# Side-chain substitutions in a nanobody directed at a thioesterase domain

The site on this Hyphomicrobiales thioesterase domain-containing protein poses a problem of mixed chemistry. It spans a short helical segment, a strand and several loops, with acidic and basic side chains close to nonpolar ones. A binder has to accommodate both charges while fitting the surface between them.

Target sequence: MGIVHGGWLLTFADYCLFVTARTASDPDEIVTISMNSEFVGMTFPSQRVEAKAEIVRAGRSLIFVRGLVSGLKGPILNFSGVAKVVPNKKISP

Starting nanobody sequence: QVQLVESGGGLVQAEGSLRLSCLVSGDISDWYNAGWYRQAPGKQREFVARIRDDDSPEYADSVRGRFTISKDNSKKTLYLQMGSLQPEDTAVYYCRLTGDGVYWGQGTQVTVSS

Modelled complex:
Amino acid sequence: MGIVHGGWLLTFADYCLFVTARTASDPDEIVTISMNSEFVGMTFPSQRVEAKAEIVRAGRSLIFVRGLVSGLKGPILNFSGVAKVVPNKKISP
Amino acid sequence: QVQLVESGGGLVQAEGSLRLSCLVSGDISDWYNAGWYRQAPGKQREFVARIRDDDSPEYADSVRGRFTISKDNSKKTLYLQMGSLQPEDTAVYYCRLTGDGVYWGQGTQVTVSS
Repeated sequence: MGIVHGGWLLTFADYCLFVTARTASDPDEIVTISMNSEFVGMTFPSQRVEAKAEIVRAGRSLIFVRGLVSGLKGPILNFSGVAKVVPNKKISP
Repeated sequence: QVQLVESGGGLVQAEGSLRLSCLVSGDISDWYNAGWYRQAPGKQREFVARIRDDDSPEYADSVRGRFTISKDNSKKTLYLQMGSLQPEDTAVYYCRLTGDGVYWGQGTQVTVSS
């Protein structure tokens, strides 16, 4: 029984942050400015993990997201981040 | 709990007009990032128009010049005035608000016949 590499979990969280922020930014694009995370539990090979993420605030320029990756034994990775809205050039007055 | 209810959809002939309304209810502190999206059969939902908290409107290329978005803060209502309608505008139209979350209405059907 081994421990899942932490980098994979960070990549998963980053993807979840991006997808969640895109739900608010559409049709604008976004770029991730920052992500903070804390490893709060362990996970194992072949264990399914889930991420739940939510919009904390979606403003004109910045979208704030928080989330949690969890597995069978509880929380694994706590994360939060900020995306910057990049205006869509094909949208105008 | 924020709720959005669209109305004003229906059947209209090409070149006709419709006005959609979206009534916002619930505990919202202010109006910002409000918009309209649409989904035609077999297609992905796409952006139509939005109006920001400074009342600046923005439109997708396909509707600019034909549609006008507006809002009435006192009535908590978002509007979409649709003119010069074409069969390609046939879709379910949804209103959306963003803020401390993303909120969608149930949608209203617009059908444009030739």

All structures and binding outcomes here come from computation, not measurement. Numbering runs sequentially along each chain and follows no antibody scheme. Target residues are identified as such, and all others belong to the nanobody.

In the starting design, R50 and R52 in CDR2 pair with target D28, while D53 and D54 pair with target R60. Y32 in CDR1 lies against target R57, R96 in CDR3 hydrogen-bonds to the backbone around target A24, and framework residue F47 rests on target P27 and I91.

## N33->G, R50->K and P57->V

N33 in CDR1 has no consistent target contact, R50 forms a salt bridge with target D28, and P57 in CDR2 grazes target P93. Compared with the starting design, this candidate is predicted to bind far worse.

No reliable binding pose emerges. Lysine keeps the charge of arginine but may not reproduce its hydrogen-bond geometry, and the other substitutions may loosen the loops. These effects cannot be separated, and the starting design is kept.

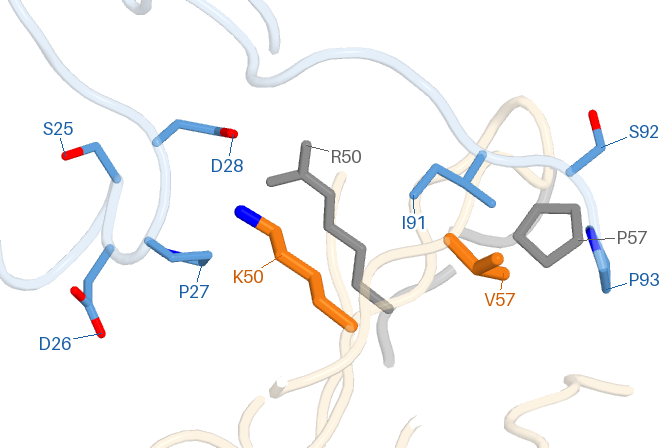
R50->K and P57->V near target D26, D28, I91 and P93, with old side chains in gray, new ones in orange and target residues in blue. Only one of the repeated predictions is pictured each time, with dashes for its possible hydrogen bonds; the text follows the consensus of the predictions, so the two can differ.

## E58->I

E58 in CDR2 lies against target I91 and S92. Following its replacement with isoleucine, the modeled complex is far less stable.

The candidate has no dependable pose and is dropped. A nonpolar group might seem suited to target I91, but the position may need a polar or acidic tip, or tolerate branching near the backbone poorly.

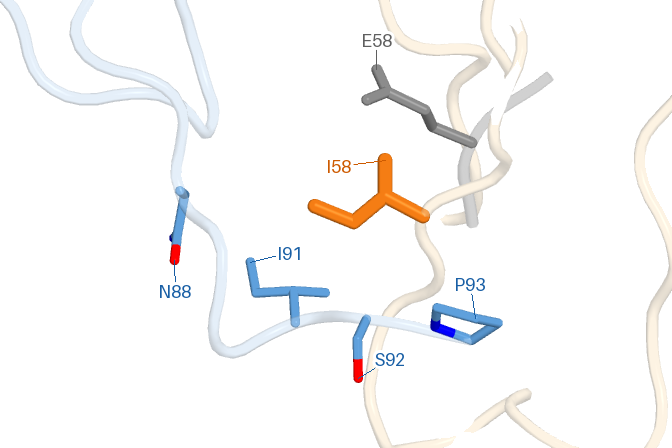
E58->I beside target N88, I91, S92 and P93.

## G99->R and G101->R

In CDR3, G99 makes a backbone hydrogen bond with target A58, and G101 lightly brushes target I55. Modeling arginine at both positions appears to enhance binding.

R99 only skims target I55, and R101 has no steady contact. Y32, however, gains packing on target I55 and A58 and a hydrogen bond to the backbone of target V56, while some polar contacts lapse, including the bridge from D53 to target R60. The benefit may be indirect, with the loss of flexible glycines shifting how the loops meet the strand. Both substitutions are carried forward.

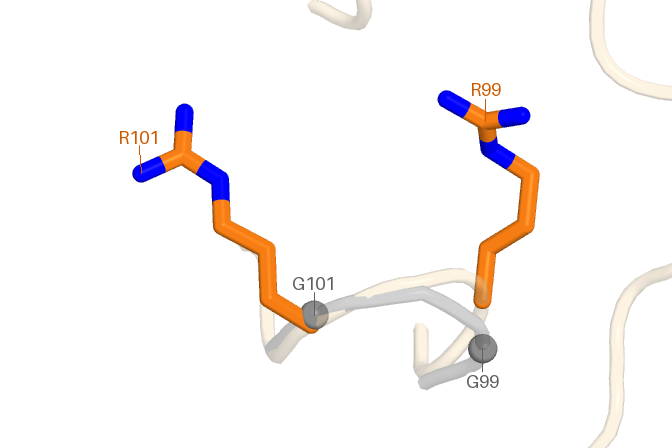
G99->R and G101->R, with the previous binder superposed on the new pose and no target residue near enough to show.

## Y32->F, R52->F and R101->Y

Y32 covers target I55, R57 and A58 and hydrogen-bonds to the backbone of target V56. R52 pairs with target D28 but also lies against the like-charged target R60, and R101 has no regular partner. Against the best design so far, the candidate's predicted binding is better.

F32 packs along target I55 through A58 without the hydrogen bond. F52 gives up the salt bridge and stays on target R60, plausibly replacing repulsion with a favorable contact between ring and arginine. Y101 still lacks a steady contact. All three are adopted, although none can be credited alone.

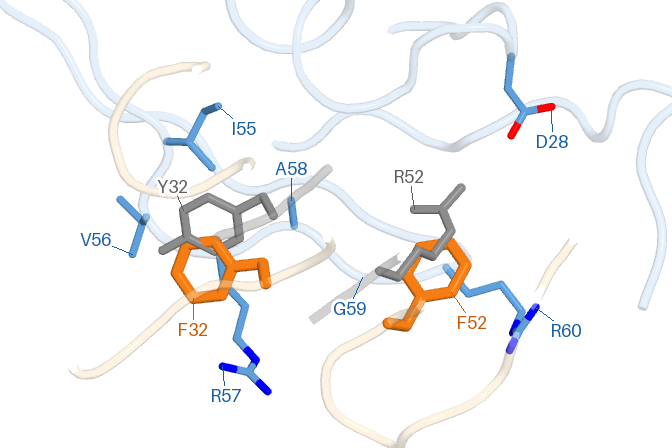
Y32->F and R52->F with target D28 and the stretch from I55 to R60.

## F52->D

F52 rests against target R60. With aspartate in its place, the complex is predicted to be far less stable.

No credible pose is found, although an acid could in principle pair with arginine. The substitution removes the ring's packing surface and adds negative charge next to D53 and D54 and in the vicinity of target D28, either of which could be costly. F52 stays.

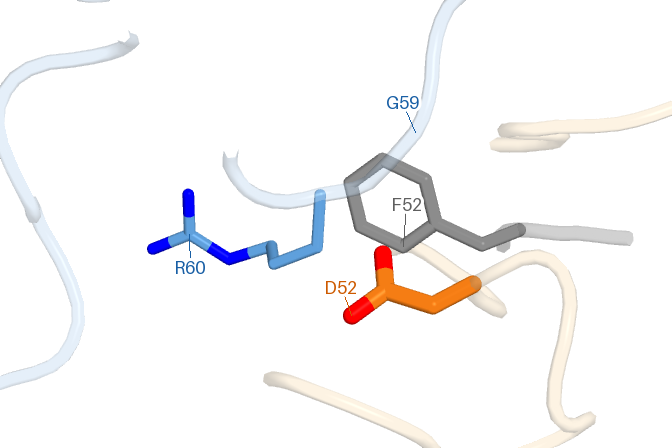
F52->D next to target G59 and R60.

## F52->E

This candidate replaces the same ring on target R60 with the longer acid, glutamate. In the model, the substitution appears to impair binding severely.

Again the pose is unresolved, so short reach alone is unlikely to explain the aspartate result. Both outcomes suggest that a carboxylate is a poor replacement for the ring, and F52 is retained.

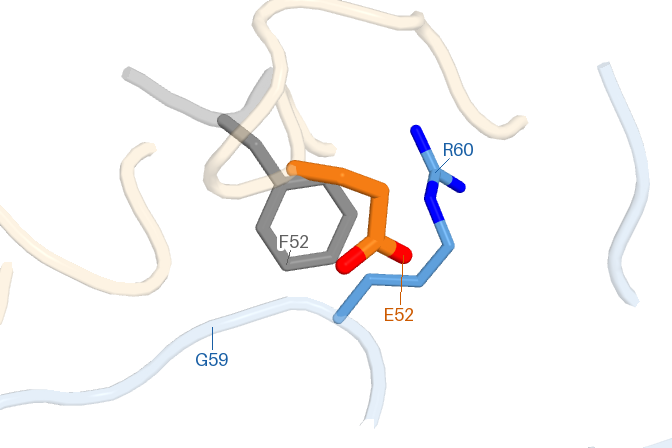
F52->E near target G59 and R60, with the variant superposed on the earlier design's pose.

## D100->S

D100 in CDR3 forms a backbone hydrogen bond with target I55, while its carboxylate sits close to that of target E54. The serine candidate is predicted to bind better than the best design so far.

S100 preserves the backbone bond, and Y101 now packs against target E54. Removing the repulsion probably lets the loop settle against the strand. The substitution is carried forward.

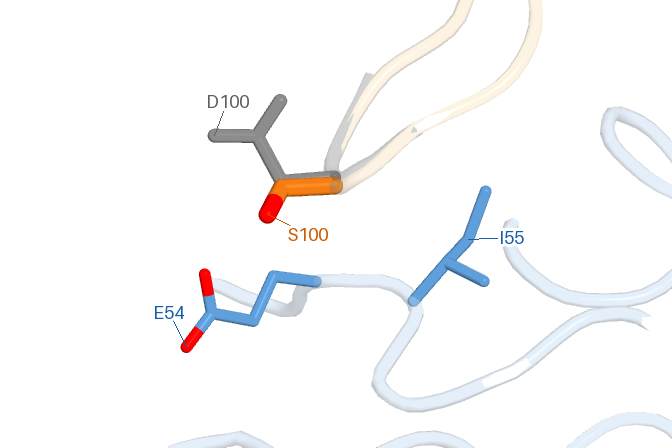
D100->S alongside target E54 and I55.

## P57->L, E58->Q and R99->I

P57 makes marginal contact with target P93, as R99 does with target I55, and E58 packs on target I91 and S92. Following these substitutions, the computed complex is less stable.

L57 and I99 remain peripheral, so their nonpolar surface finds little to cover. Q58 keeps the contact with target I91 but not S92, and Y37 loses a hydrogen bond to target D26. Loss of the acid at 58 or branching at 99 could contribute, but neither is isolated. None of the substitutions is kept.

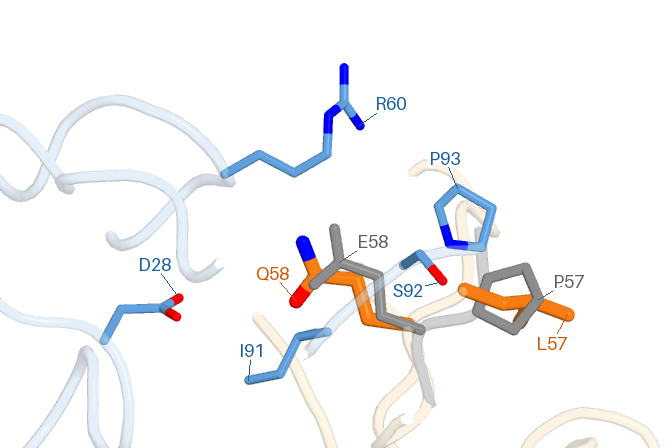
E58->Q and P57->L near target D28, R60, I91, S92 and P93.

## F32->I and R96->K

F32 spans target I55 through A58, and R96 hydrogen-bonds to the backbone of target T23. Modeled together, the two substitutions appear to impair binding.

K96 retains the hydrogen bond, but I32 reaches only target A58. Y37 and R50 also lose contacts with target D26. Reduced coverage of the strand is a likely cause, though the lysine may share responsibility. The candidate is set aside.

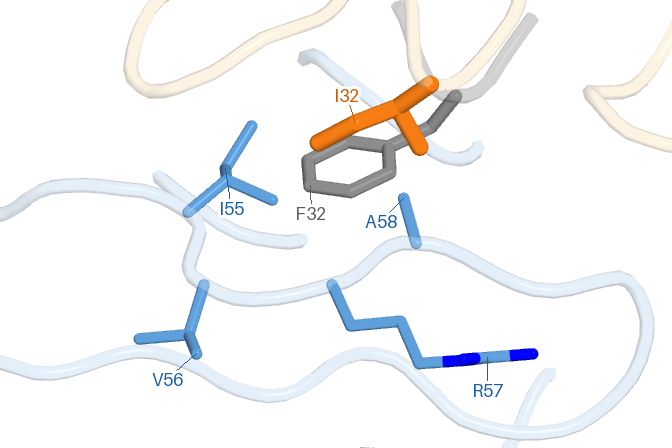
F32->I against target I55, V56, R57 and A58.

## R99->S

R99 makes only glancing contact with target I55. Set against the best design so far, the serine candidate has better predicted binding.

S99 is just as peripheral. R96 gains a hydrogen bond to the backbone of target A24, while Y37 loses hydrogen bonding and packing at target D26. The contacts give no clear explanation, but a small residue may let CDR3 sit more comfortably near the helix. S99 is adopted.

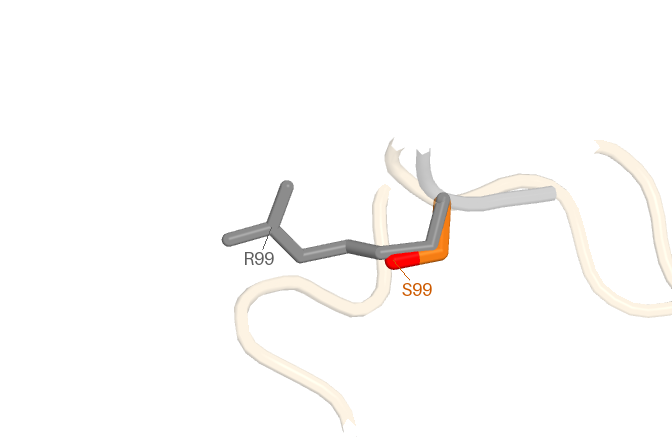
R99->S, with no target residue close enough to be drawn.

## F32->Y and E58->D

F32 lies along target I55 through A58. E58 packs on target I91 and S92 and, in the current pose, also forms a salt bridge with target R60. After both substitutions, the modeled complex is about equally stable.

Y32 keeps the packing and adds a hydrogen bond to the backbone of target V56. The shorter D58 keeps the salt bridge but loses its packing. Each change may be tolerated, or a gain may offset a loss. The best design so far is unchanged.

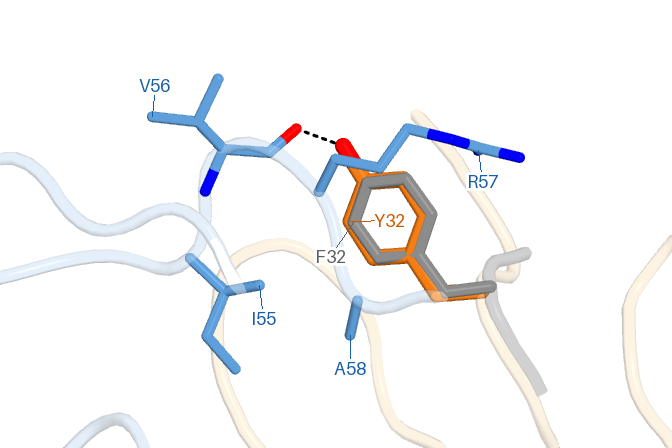
F32->Y beside target I55, V56, R57 and A58.

## R50->N

R50 pairs with target D28 and hydrogen-bonds to the backbone of target S25 and D26. Asparagine at this position is predicted to impair binding greatly.

N50 makes no lasting target contact, and small gains by F52, R96 and V102 do not compensate. A short, neutral amide apparently lacks both the reach and the charge that this acidic loop calls for. R50 is kept.

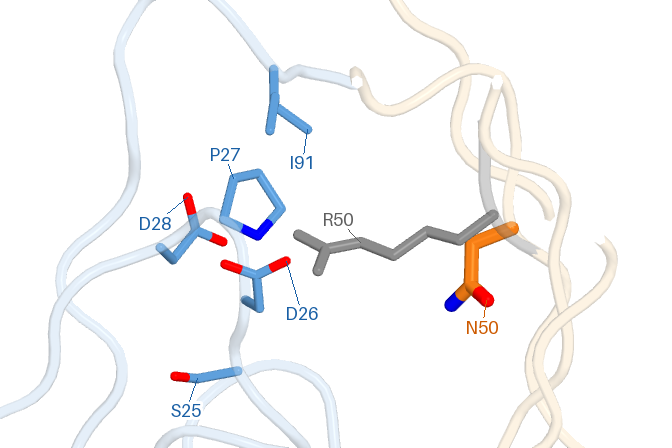
R50->N facing target S25, D26, P27, D28 and I91.

## Y59->L

Y59 in CDR2 makes a backbone hydrogen bond with target S92 and packs against target P93. The leucine candidate is predicted to bind about as well as the best design so far.

L59 keeps the backbone bond and loses the proline contact, which suggests that the ring contributes little here. With no clear gain, Y59 remains.

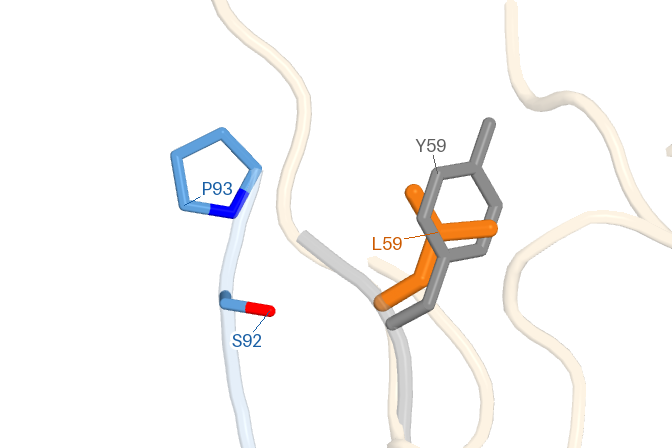
Y59->L next to target S92 and P93.

## R50->F, R96->Y and V102->T

R50 engages target S25, D26 and D28. R96 bonds to the backbone of target T23 and A24 and pairs with target D26, while V102 in CDR3 rests on target T23. Following these substitutions, the predicted complex is far less stable.

No trustworthy pose is obtained. Both arginines facing the acidic loop are removed, and aromatic rings cannot replace their salt bridges. Given the asparagine result, the loss of R50 might be enough by itself. The candidate is discarded.

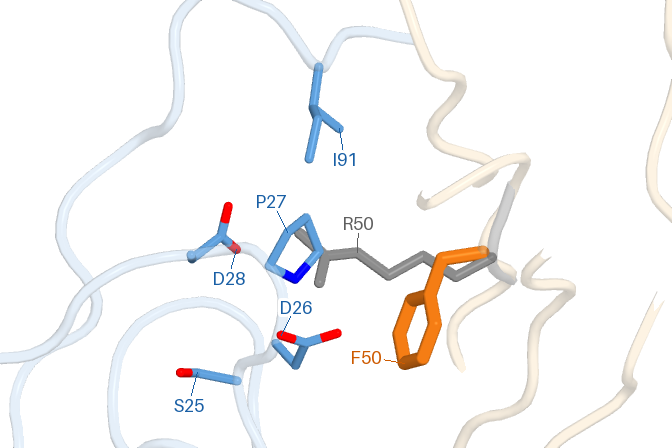
R50->F near target S25, D26, P27, D28 and I91, with the variant superposed on the earlier design's pose.

## F52->L, P57->R and Y59->D

F52 packs on target R60, and P57 skims target P93. Y59 lies on that same proline and makes a backbone bond with target S92. In the model, this combination appears to impair binding severely.

L52 still touches target R60, R57 grazes target S92 and P93, and D59 keeps only the backbone bond. R96 loses its bond to target A24. These modest changes do not readily explain so large a drop, although losing the ring at 52 or the proline's rigidity may matter. None is carried forward.

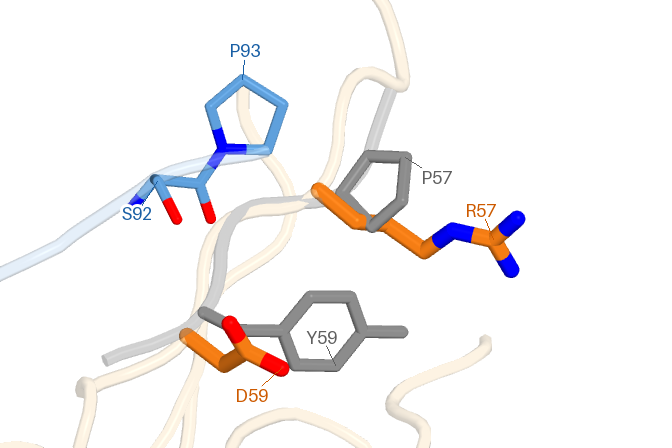
Y59->D and P57->R near target S92 and P93.

## S99->V

S99 has only a faint contact with target I55. Compared with the best design so far, the valine candidate is predicted to bind far worse.

V99 touches the target no more than serine does, but R96 loses its hydrogen bond to target A24, and T98 no longer packs on that residue. Branching close to the backbone may distort CDR3, which would also fit the weaker prediction for the candidate containing I99. S99 is retained.

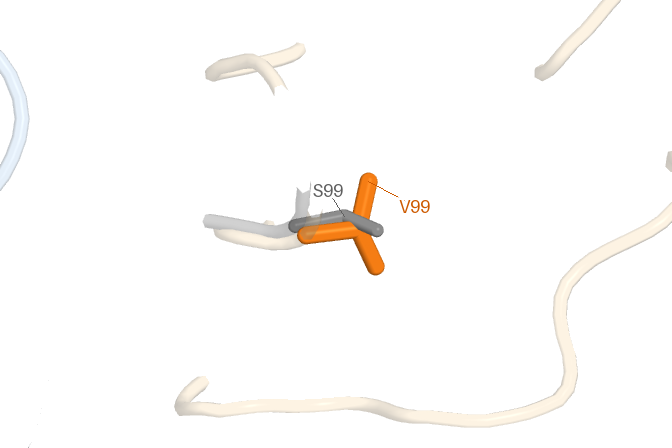
S99->V, with no target residue near enough to appear.

## What the predictions favor at this site

The best design overall is the candidate that introduces S99. It differs from the start by Y32->F, R52->F, G99->S, D100->S and G101->Y, and it is predicted to bind far better, with a confidently modeled interface.

Final nanobody sequence: QVQLVESGGGLVQAEGSLRLSCLVSGDISDWFNAGWYRQAPGKQREFVARIFDDDSPEYADSVRGRFTISKDNSKKTLYLQMGSLQPEDTAVYYCRLTSSYVYWGQGTQVTVSS

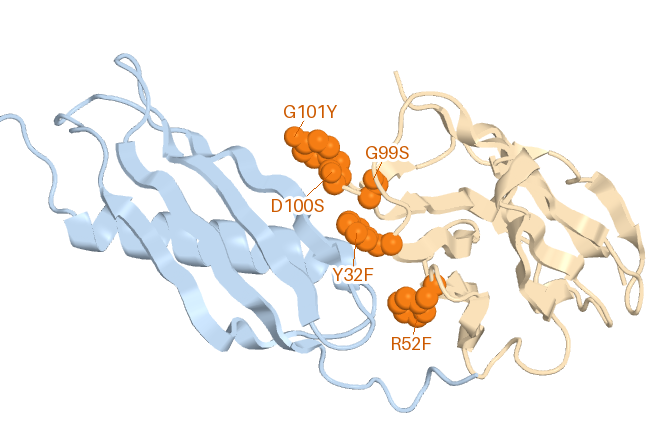
The whole final complex, with the target in pale blue, the nanobody in pale orange and side chains that differ from the start as orange spheres.

The predictions favor arginine at 50 to engage target S25, D26 and D28, supported by R96 at target T23, A24 and D26. They favor an aromatic ring at 32, either phenylalanine or tyrosine, across target I55 through A58. Target R60 is best met by phenylalanine at 52, with salt bridges supplied from D54 and an acid at 58. F47 covers target P27 and I91 but is never varied, and position 59 appears to act mainly through its backbone.

In CDR3, the models prefer serine at 99 and a small, neutral residue at 100, with Y101 resting on target E54. They argue against removing R50, placing an acid at 52 or 100, putting isoleucine at 58, and introducing a β-branched nonpolar residue at 99.